Target, the toxin RelG from the Bacteroidota/Chlorobiota group: MNWKIEYNKEAVRNLEKISLSDRNRIFKRISLLKEDPDLGKQLIGPLKGLRSLRIGNYRVIYKKETHIITVIIIAIGHRKNIYKK

Starting binder, a nanobody: QVQLQESGGGLVQAGGSLRLSCTTSGFTFSTWALSWFRQAPGEEREFVGAIYLIVDSTDYADSVKGRFTISRDNAKNTFYLQMNSLKTEDTAVYYCAKSNKYVIGPTASDMDYWGQGTQVTVSS

The two are predicted to dock like this:
Amino acid sequence: MNWKIEYNKEAVRNLEKISLSDRNRIFKRISLLKEDPDLGKQLIGPLKGLRSLRIGNYRVIYKKETHIITVIIIAIGHRKNIYKK
Amino acid sequence: QVQLQESGGGLVQAGGSLRLSCTTSGFTFSTWALSWFRQAPGEEREFVGAIYLIVDSTDYADSVKGRFTISRDNAKNTFYLQMNSLKTEDTAVYYCAKSNKYVIGPTASDMDYWGQGTQVTVSS
Repeated sequence: MNWKIEYNKEAVRNLEKISLSDRNRIFKRISLLKEDPDLGKQLIGPLKGLRSLRIGNYRVIYKKETHIITVIIIAIGHRKNIYKK
Repeated sequence: QVQLQESGGGLVQAGGSLRLSCTTSGFTFSTWALSWFRQAPGEEREFVGAIYLIVDSTDYADSVKGRFTISRDNAKNTFYLQMNSLKTEDTAVYYCAKSNKYVIGPTASDMDYWGQGTQVTVSS
């Protein structure tokens, strides 16, 4: 079963600030979520219900919306910055 | 206002090639993607391929991968679908389409704007 992937506006803006080569690496890794939405690790605490996908030093924060078979990409950033408030 | 207009359809023999054009207006800032769909008689519109502008990447349905190529000419506000090694099963009305959502792997229901379509007929 192939899941749809949808980016929110903030994730698109995050991606725009990343170099084109890293952007393409991240995009290809995100595309794997179409077939395996559980690829990222589950987050706990304040971020419960979200998952984190690793691409080198980058992290992609996403959630699964099972009722509409859609992965929502919430935020993309460097591991040092991605969890800041 | 977003407008899309396809052109370049026609009759072509199997094994032949055809290039479709999609002229766009209202794509004035961060456009996510331009998608191509097709519809054979009695069938639903099916995804053919897309160009994702922010990552400069393309994606294709398995049935056309390796034979079809999507490209763009920003100066002319035009996207192209180059169709090579055409088969009779490629016969359909071809549409370009745009969504207001940031979607990878879209279906027809995700699209918000459609062109009028252009007929491609592949004869044996």

The site on RelG combines a strand, Lys4 to Tyr7, with a helical surface where Val12, Leu15 and Phe27 lie among charged residues such as Glu16, Arg23, Lys28 and Lys34. Of the nanobody's three binding loops, CDR3 pairs with the strand, CDR2 lies against the helices, and CDR1 reaches both. Numbering is sequential along each chain and follows no antibody scheme. Plausible as they may be, the structures and binding effects described here are predictions, with no measurement behind them.

Each mutant is made from the current lead, initially the starting binder, and compared with it.

What does Val55→Phe do in CDR2? Predicted binding is about the same, so valine stays. The ring keeps valine's contacts with target Arg23 and Phe27 and adds Tyr7 and Leu15. However, binder Trp32 loses touch with target Tyr7 and Phe27, suggesting that one hydrophobic side chain merely displaces another.

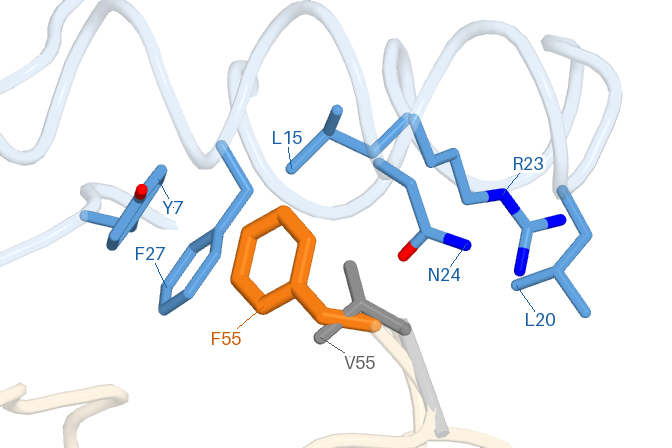
Val55→Phe, with the old side chain gray, the new one orange, and target residues including Tyr7, Leu15 and Phe27 blue. Only one of the repeated predictions is pictured each time, with dashes for its possible hydrogen bonds; the text goes by what most predictions agree on, which may be fewer bonds.

How does Ile54→Tyr fare next door? It ranks about level and is not kept. Both residues touch target Glu16 and hydrogen-bond through their backbone to Arg23. Tyrosine also reaches target Val12 and hydrogen-bonds to Glu16, perhaps only repaying the cost of separating those polar groups from water.

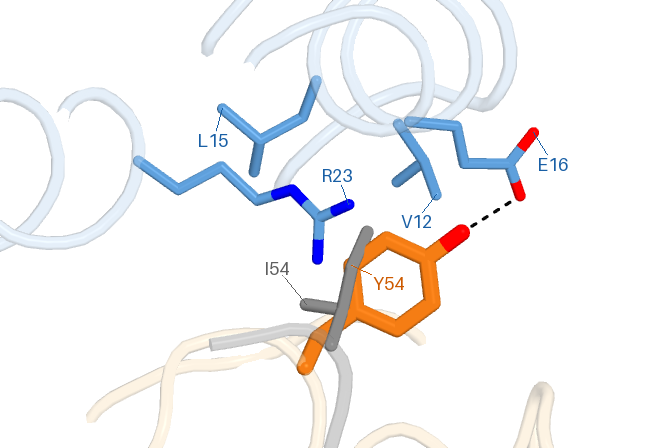
Ile54→Tyr beside target Val12, Glu16 and Arg23.

What follows from Ser57→Asp, also in CDR2? A predicted gain makes this mutant the current lead. Serine only grazes target Phe27, whereas aspartate forms a salt bridge with Lys28. A short acidic side chain plausibly suits this positively charged part of the helix.

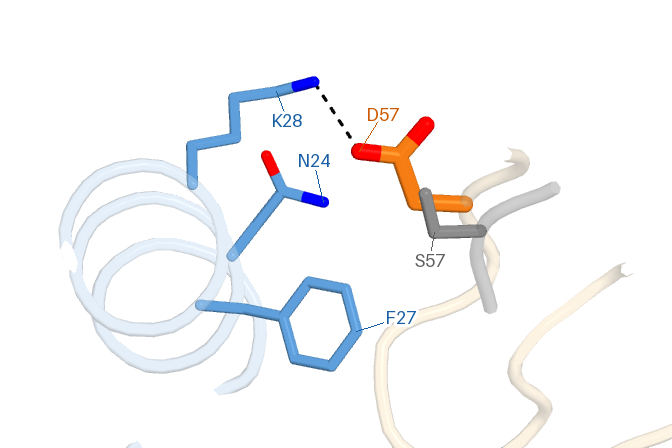
Ser57→Asp with target Asn24, Phe27 and Lys28.

And Ile104→Trp in CDR3? Predicted binding is weaker. The backbone hydrogen bond to target Ile5 and the contact with Phe27 survive, but the side chain leaves Ile5 and Tyr7 for Lys34. The large ring may fit poorly beside the paired strands.

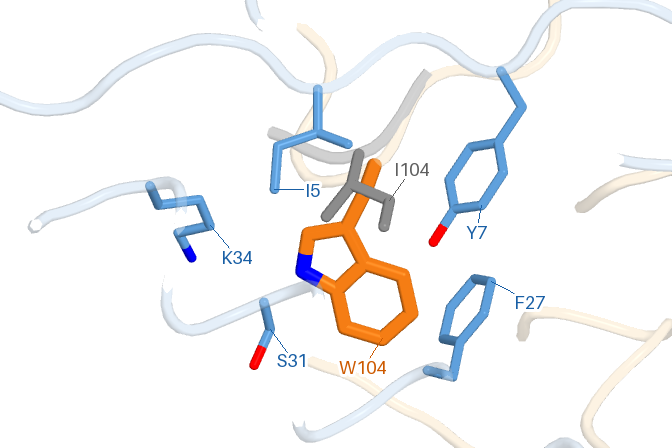
Ile104→Trp among target Ile5, Tyr7, Phe27 and Lys34.

What happens when CDR2 takes Tyr52→Met and Asp57→Lys together? The mutant ranks far worse. Methionine still meets target Phe27, but lysine trades the Lys28 salt bridge for contact with Asn24, and binder Asp59 loses its bridge to target Lys34. Charge repulsion is a reasonable suspect, though the two mutations cannot be judged separately.

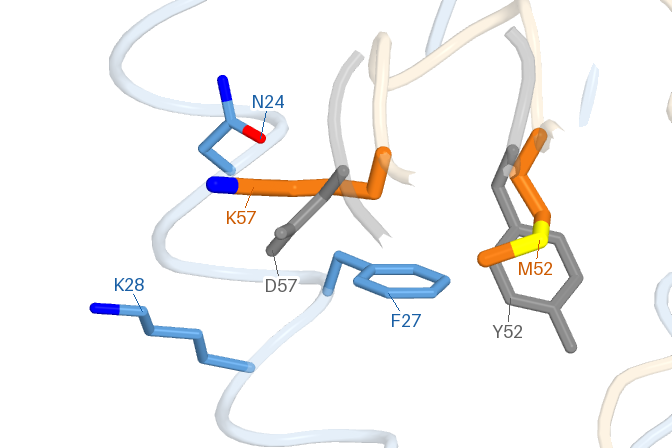
Tyr52→Met and Asp57→Lys near target Asn24, Phe27 and Lys28.

Where does Val55→Ser leave the design? The predicted loss is large, and the binder can no longer be placed reliably. Valine rests against target Arg23 and Phe27. Since phenylalanine is tolerated here and small, polar serine is not, this CDR2 position appears to need hydrophobic surface.

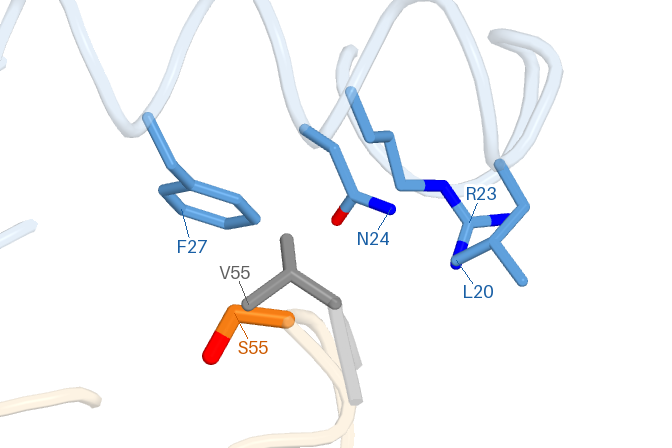
Val55→Ser with target Leu20, Arg23 and Phe27.

What is the effect of Thr107→Glu in CDR3? It ranks worse. Both side chains only brush target Lys4, so the added negative charge earns no salt bridge. The contacts do not explain the loss.

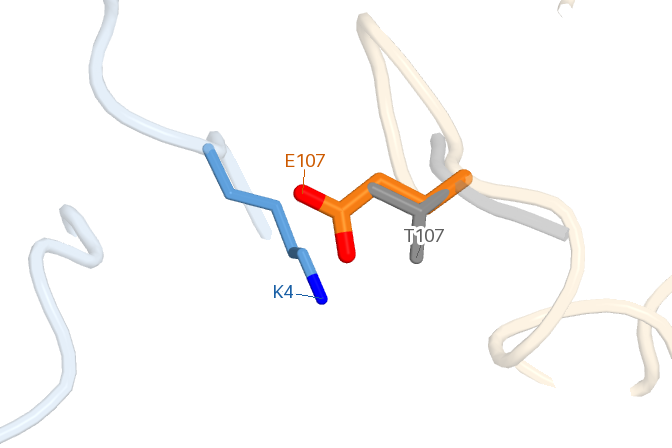
Thr107→Glu near target Lys4.

How about Asp59→Pro in CDR2? Predicted binding is much weaker. The salt bridge to target Lys34 disappears, and proline finds no lasting partner. Binder Trp32 and Tyr52 also come away from target Phe27, although other CDR2 contacts form. Besides removing a charge, proline may reshape the backbone.

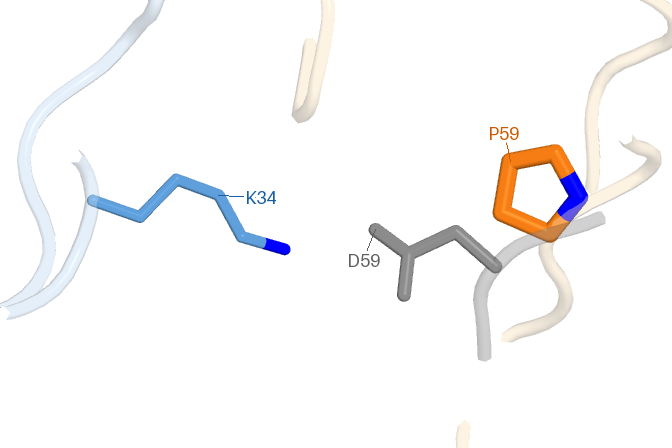
Asp59→Pro near target Lys34.

What does Ile104→Pro do in CDR3? It brings a large predicted loss, with no dependable model of the complex. Isoleucine pairs its backbone with target Ile5 and touches Tyr7 and Phe27. Proline lacks an amide hydrogen and restricts backbone angles, either of which could spoil strand pairing.

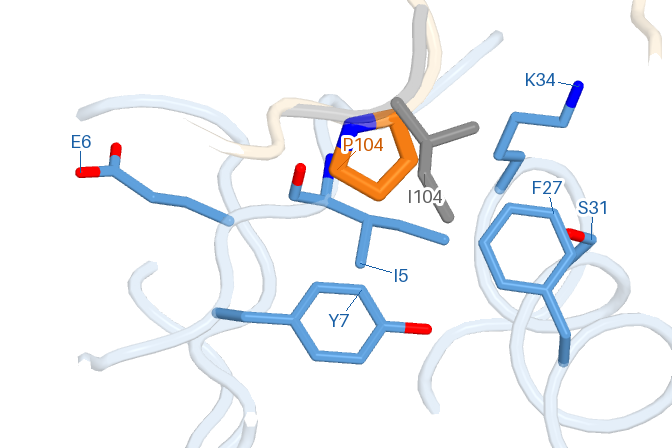
Ile104→Pro laid onto the earlier design's pose, with target Ile5, Tyr7 and Phe27.

And Ile104→Thr at the same position? This mutant ranks better and becomes the current lead. Threonine keeps the backbone bond to target Ile5 and the Phe27 contact, while giving up packing against Ile5 and Tyr7. Binder Asp57 now reaches target Phe27 too. Taken with tryptophan and proline, this suggests that a compact residue able to pair strands fits best.

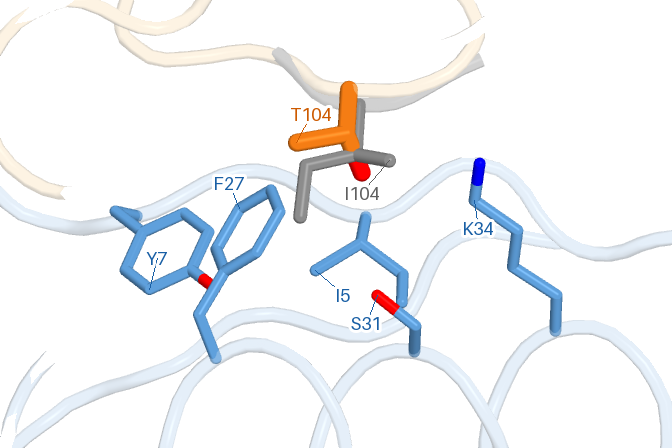
Ile104→Thr among target Ile5, Tyr7 and Phe27.

What comes of Gly105→Glu in CDR3? Predicted binding is far weaker. Glycine skims target Lys4 and Lys34, while glutamate lies against Lys34 and forms a salt bridge with it. Binder Asp59 loses its own bridge to that lysine, and Asp57 leaves target Phe27. The new acid may compete for an occupied partner, or the loop may need glycine's flexibility.

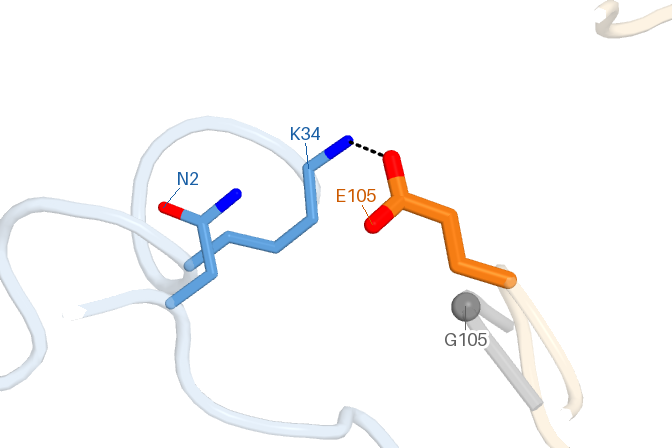
Gly105→Glu with target Asn2 and Lys34.

How does the design respond to Lys101→His in CDR3? It ranks far worse. Lysine makes only glancing contact with target Glu6, whereas histidine hydrogen-bonds to it, so the contacts alone leave the result unexplained. Losing a positive charge near that glutamate is one possible cause.

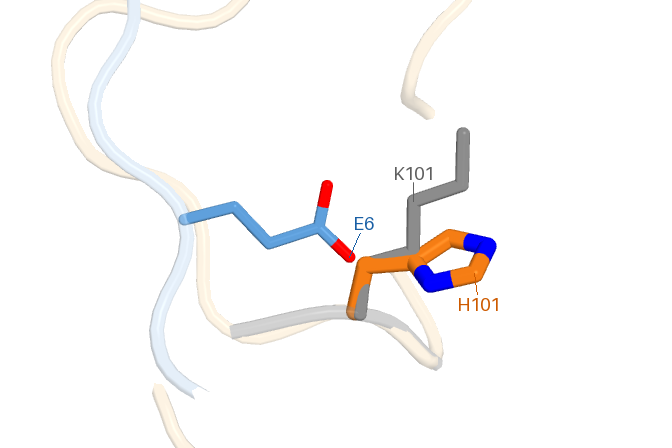
Lys101→His beside target Glu6.

What about Trp32→Val in CDR1? The result is a large predicted loss. Tryptophan spans target Tyr7, Val12 and Phe27, while valine holds no stable contact and is probably too short to cover this hydrophobic patch. A new salt bridge from binder Lys101 to target Glu6 does not compensate.

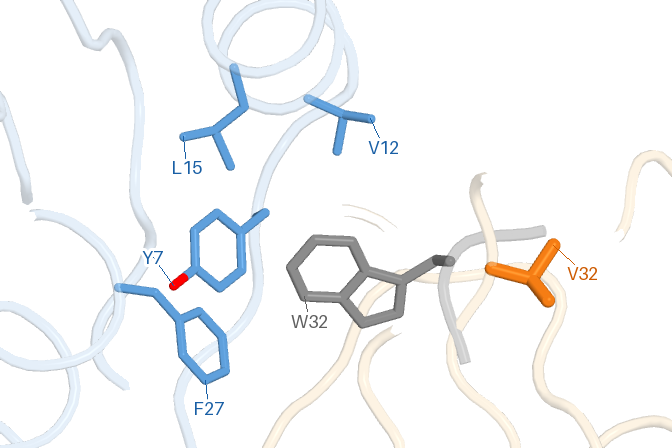
Trp32→Val with target Tyr7, Val12 and Phe27.

Back in CDR2, what does Asp57→Gly do? Predicted binding is essentially unchanged, and aspartate stays. Glycine gives up the bridge to target Lys28 and most contact with Phe27. Neighboring contacts shift, with binder Asp56 gaining a hydrogen bond to target Asn24. The bridge seems dispensable when the loop can rearrange.

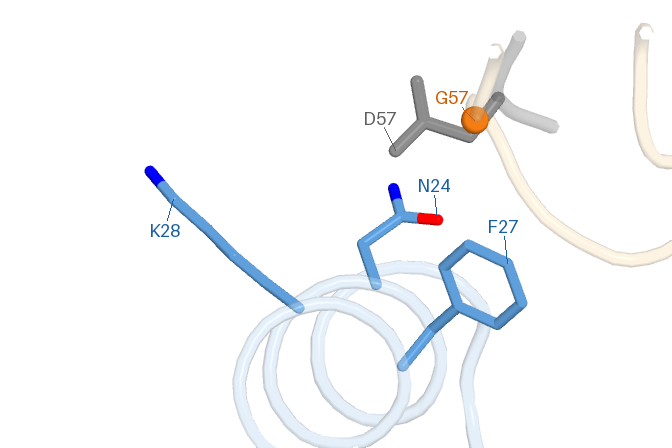
Asp57→Gly near target Asn24, Phe27 and Lys28.

How does Asp57→Ile compare? This mutant ranks far worse. Isoleucine touches target Asn24, Phe27 and Lys28 but cannot form the salt bridge, and binder Trp32 loses its hold on target Tyr7, Val12 and Phe27. Because glycine also lacks the bridge, disruption by the bulky, branched side chain is the likelier explanation.

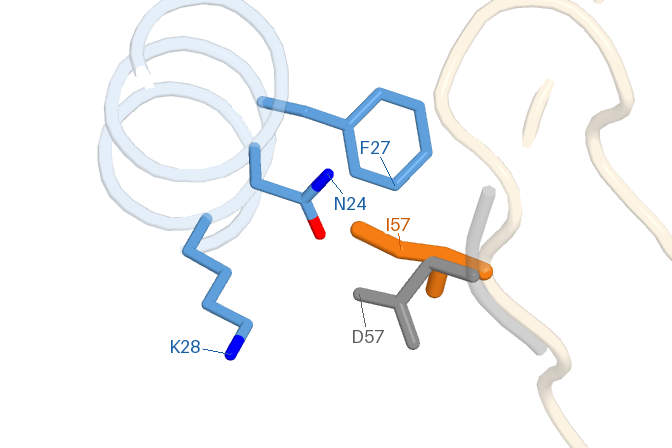
Asp57→Ile beside target Asn24, Phe27 and Lys28.

What happens with Val103→Leu in CDR3? Predicted binding is much weaker, and the binder's placement becomes uncertain. Valine lies against target Lys4 and Glu6, between the two binder residues that pair with the strand. Its branch at the beta carbon favors an extended backbone, which leucine may support less well.

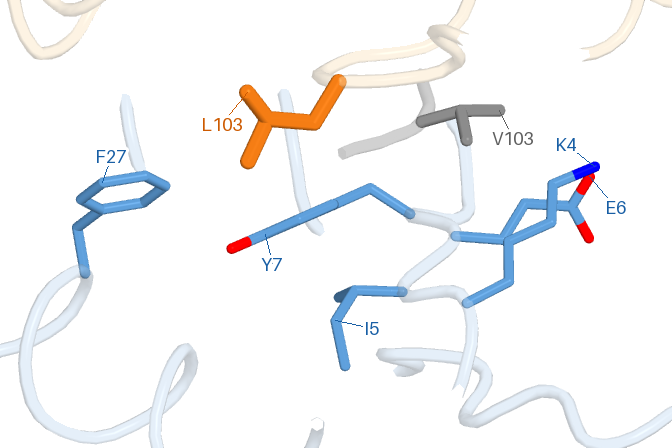
Val103→Leu along target Lys4, Ile5, Glu6 and Tyr7.

What do Trp32→Met in CDR1 and Val103→Asn in CDR3 do together? They give a large predicted loss and no trustworthy arrangement of the complex. Gone are the ring that covers target Tyr7, Val12 and Phe27 and the branched side chain against Lys4 and Glu6. Either mutation, or both, could be responsible.

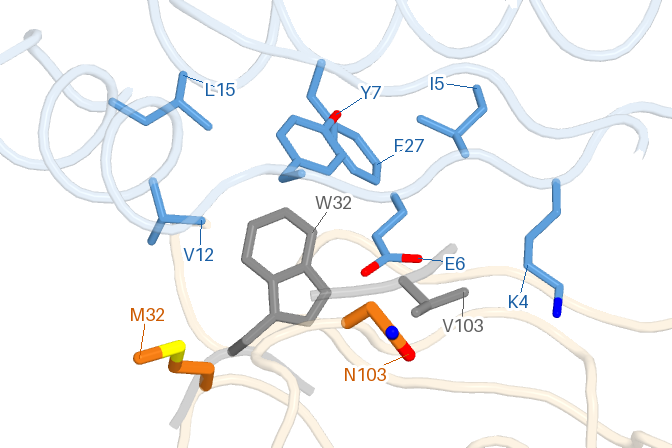
Trp32→Met and Val103→Asn laid onto the earlier design's pose, with target Lys4, Glu6, Tyr7 and Phe27.

How do Val103→Ile and Pro106→Val fare together in CDR3? Predicted binding is stronger, and both enter the current lead. Isoleucine retains valine's beta branch and its contacts with target Lys4 and Glu6, while position 106 has no persistent target contact before or after. A better side-chain fit or a more favorable loop shape could contribute, but neither mutation is tested alone.

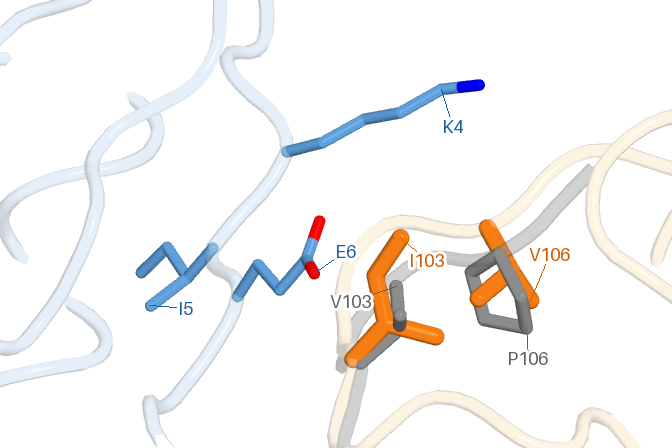
Val103→Ile and Pro106→Val with target Lys4, Ile5 and Glu6.

What is the effect of Tyr102→Gly in CDR3? The mutant ranks far worse, and how it would sit on the target is unclear. Tyrosine pairs its backbone with target Tyr7 and lies against Tyr7, Lys9 and Val12. Glycine removes the ring and probably loosens the paired segment.

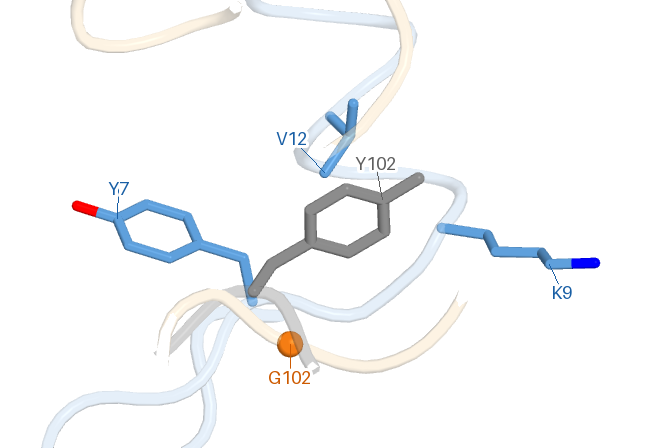
Tyr102→Gly near target Tyr7, Lys9 and Val12.

The best design overall carries Ser57→Asp, Val103→Ile, Ile104→Thr and Pro106→Val. It ranks far better than the starting binder, and its interface is predicted with confidence.

Final binder: QVQLQESGGGLVQAGGSLRLSCTTSGFTFSTWALSWFRQAPGEEREFVGAIYLIVDDTDYADSVKGRFTISRDNAKNTFYLQMNSLKTEDTAVYYCAKSNKYITGVTASDMDYWGQGTQVTVSS

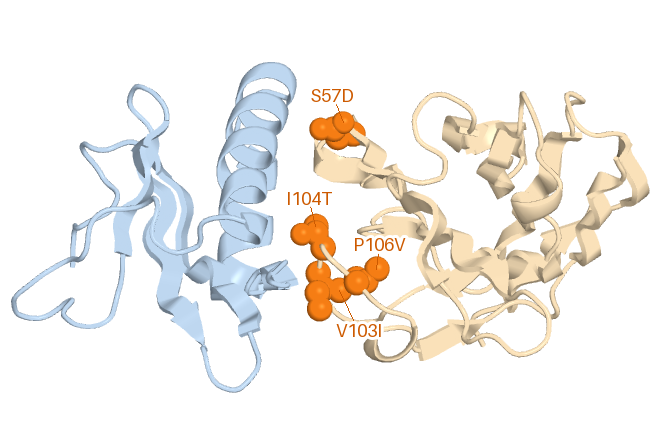
The whole final complex, with the target pale blue, the binder pale orange, and side chains that differ from the start as orange spheres.

Against RelG, the predictions favor a CDR3 that pairs with the target strand, joining the backbones of binder positions 102 and 104 to target Tyr7 and Ile5. They prefer tyrosine at 102, beta-branched valine or isoleucine at 103, and compact threonine at 104. The hydrophobic patch around target Phe27 is best served by the large ring of binder Trp32 and a nonpolar side chain at 55, with Tyr52 alongside.

Around this core, the favored design matches acids to lysines: binder Asp59 to target Lys34, Asp57 to Lys28, and the untested Asp110 to Lys4. Glycine is an acceptable alternative at 57. The predictions argue against proline at 59 or 104, tryptophan at 104, isoleucine at 57, histidine at 101, and glutamate at 105 or 107. They also give little reason to add a contact that displaces an existing one, especially those of binder Trp32 or Asp59.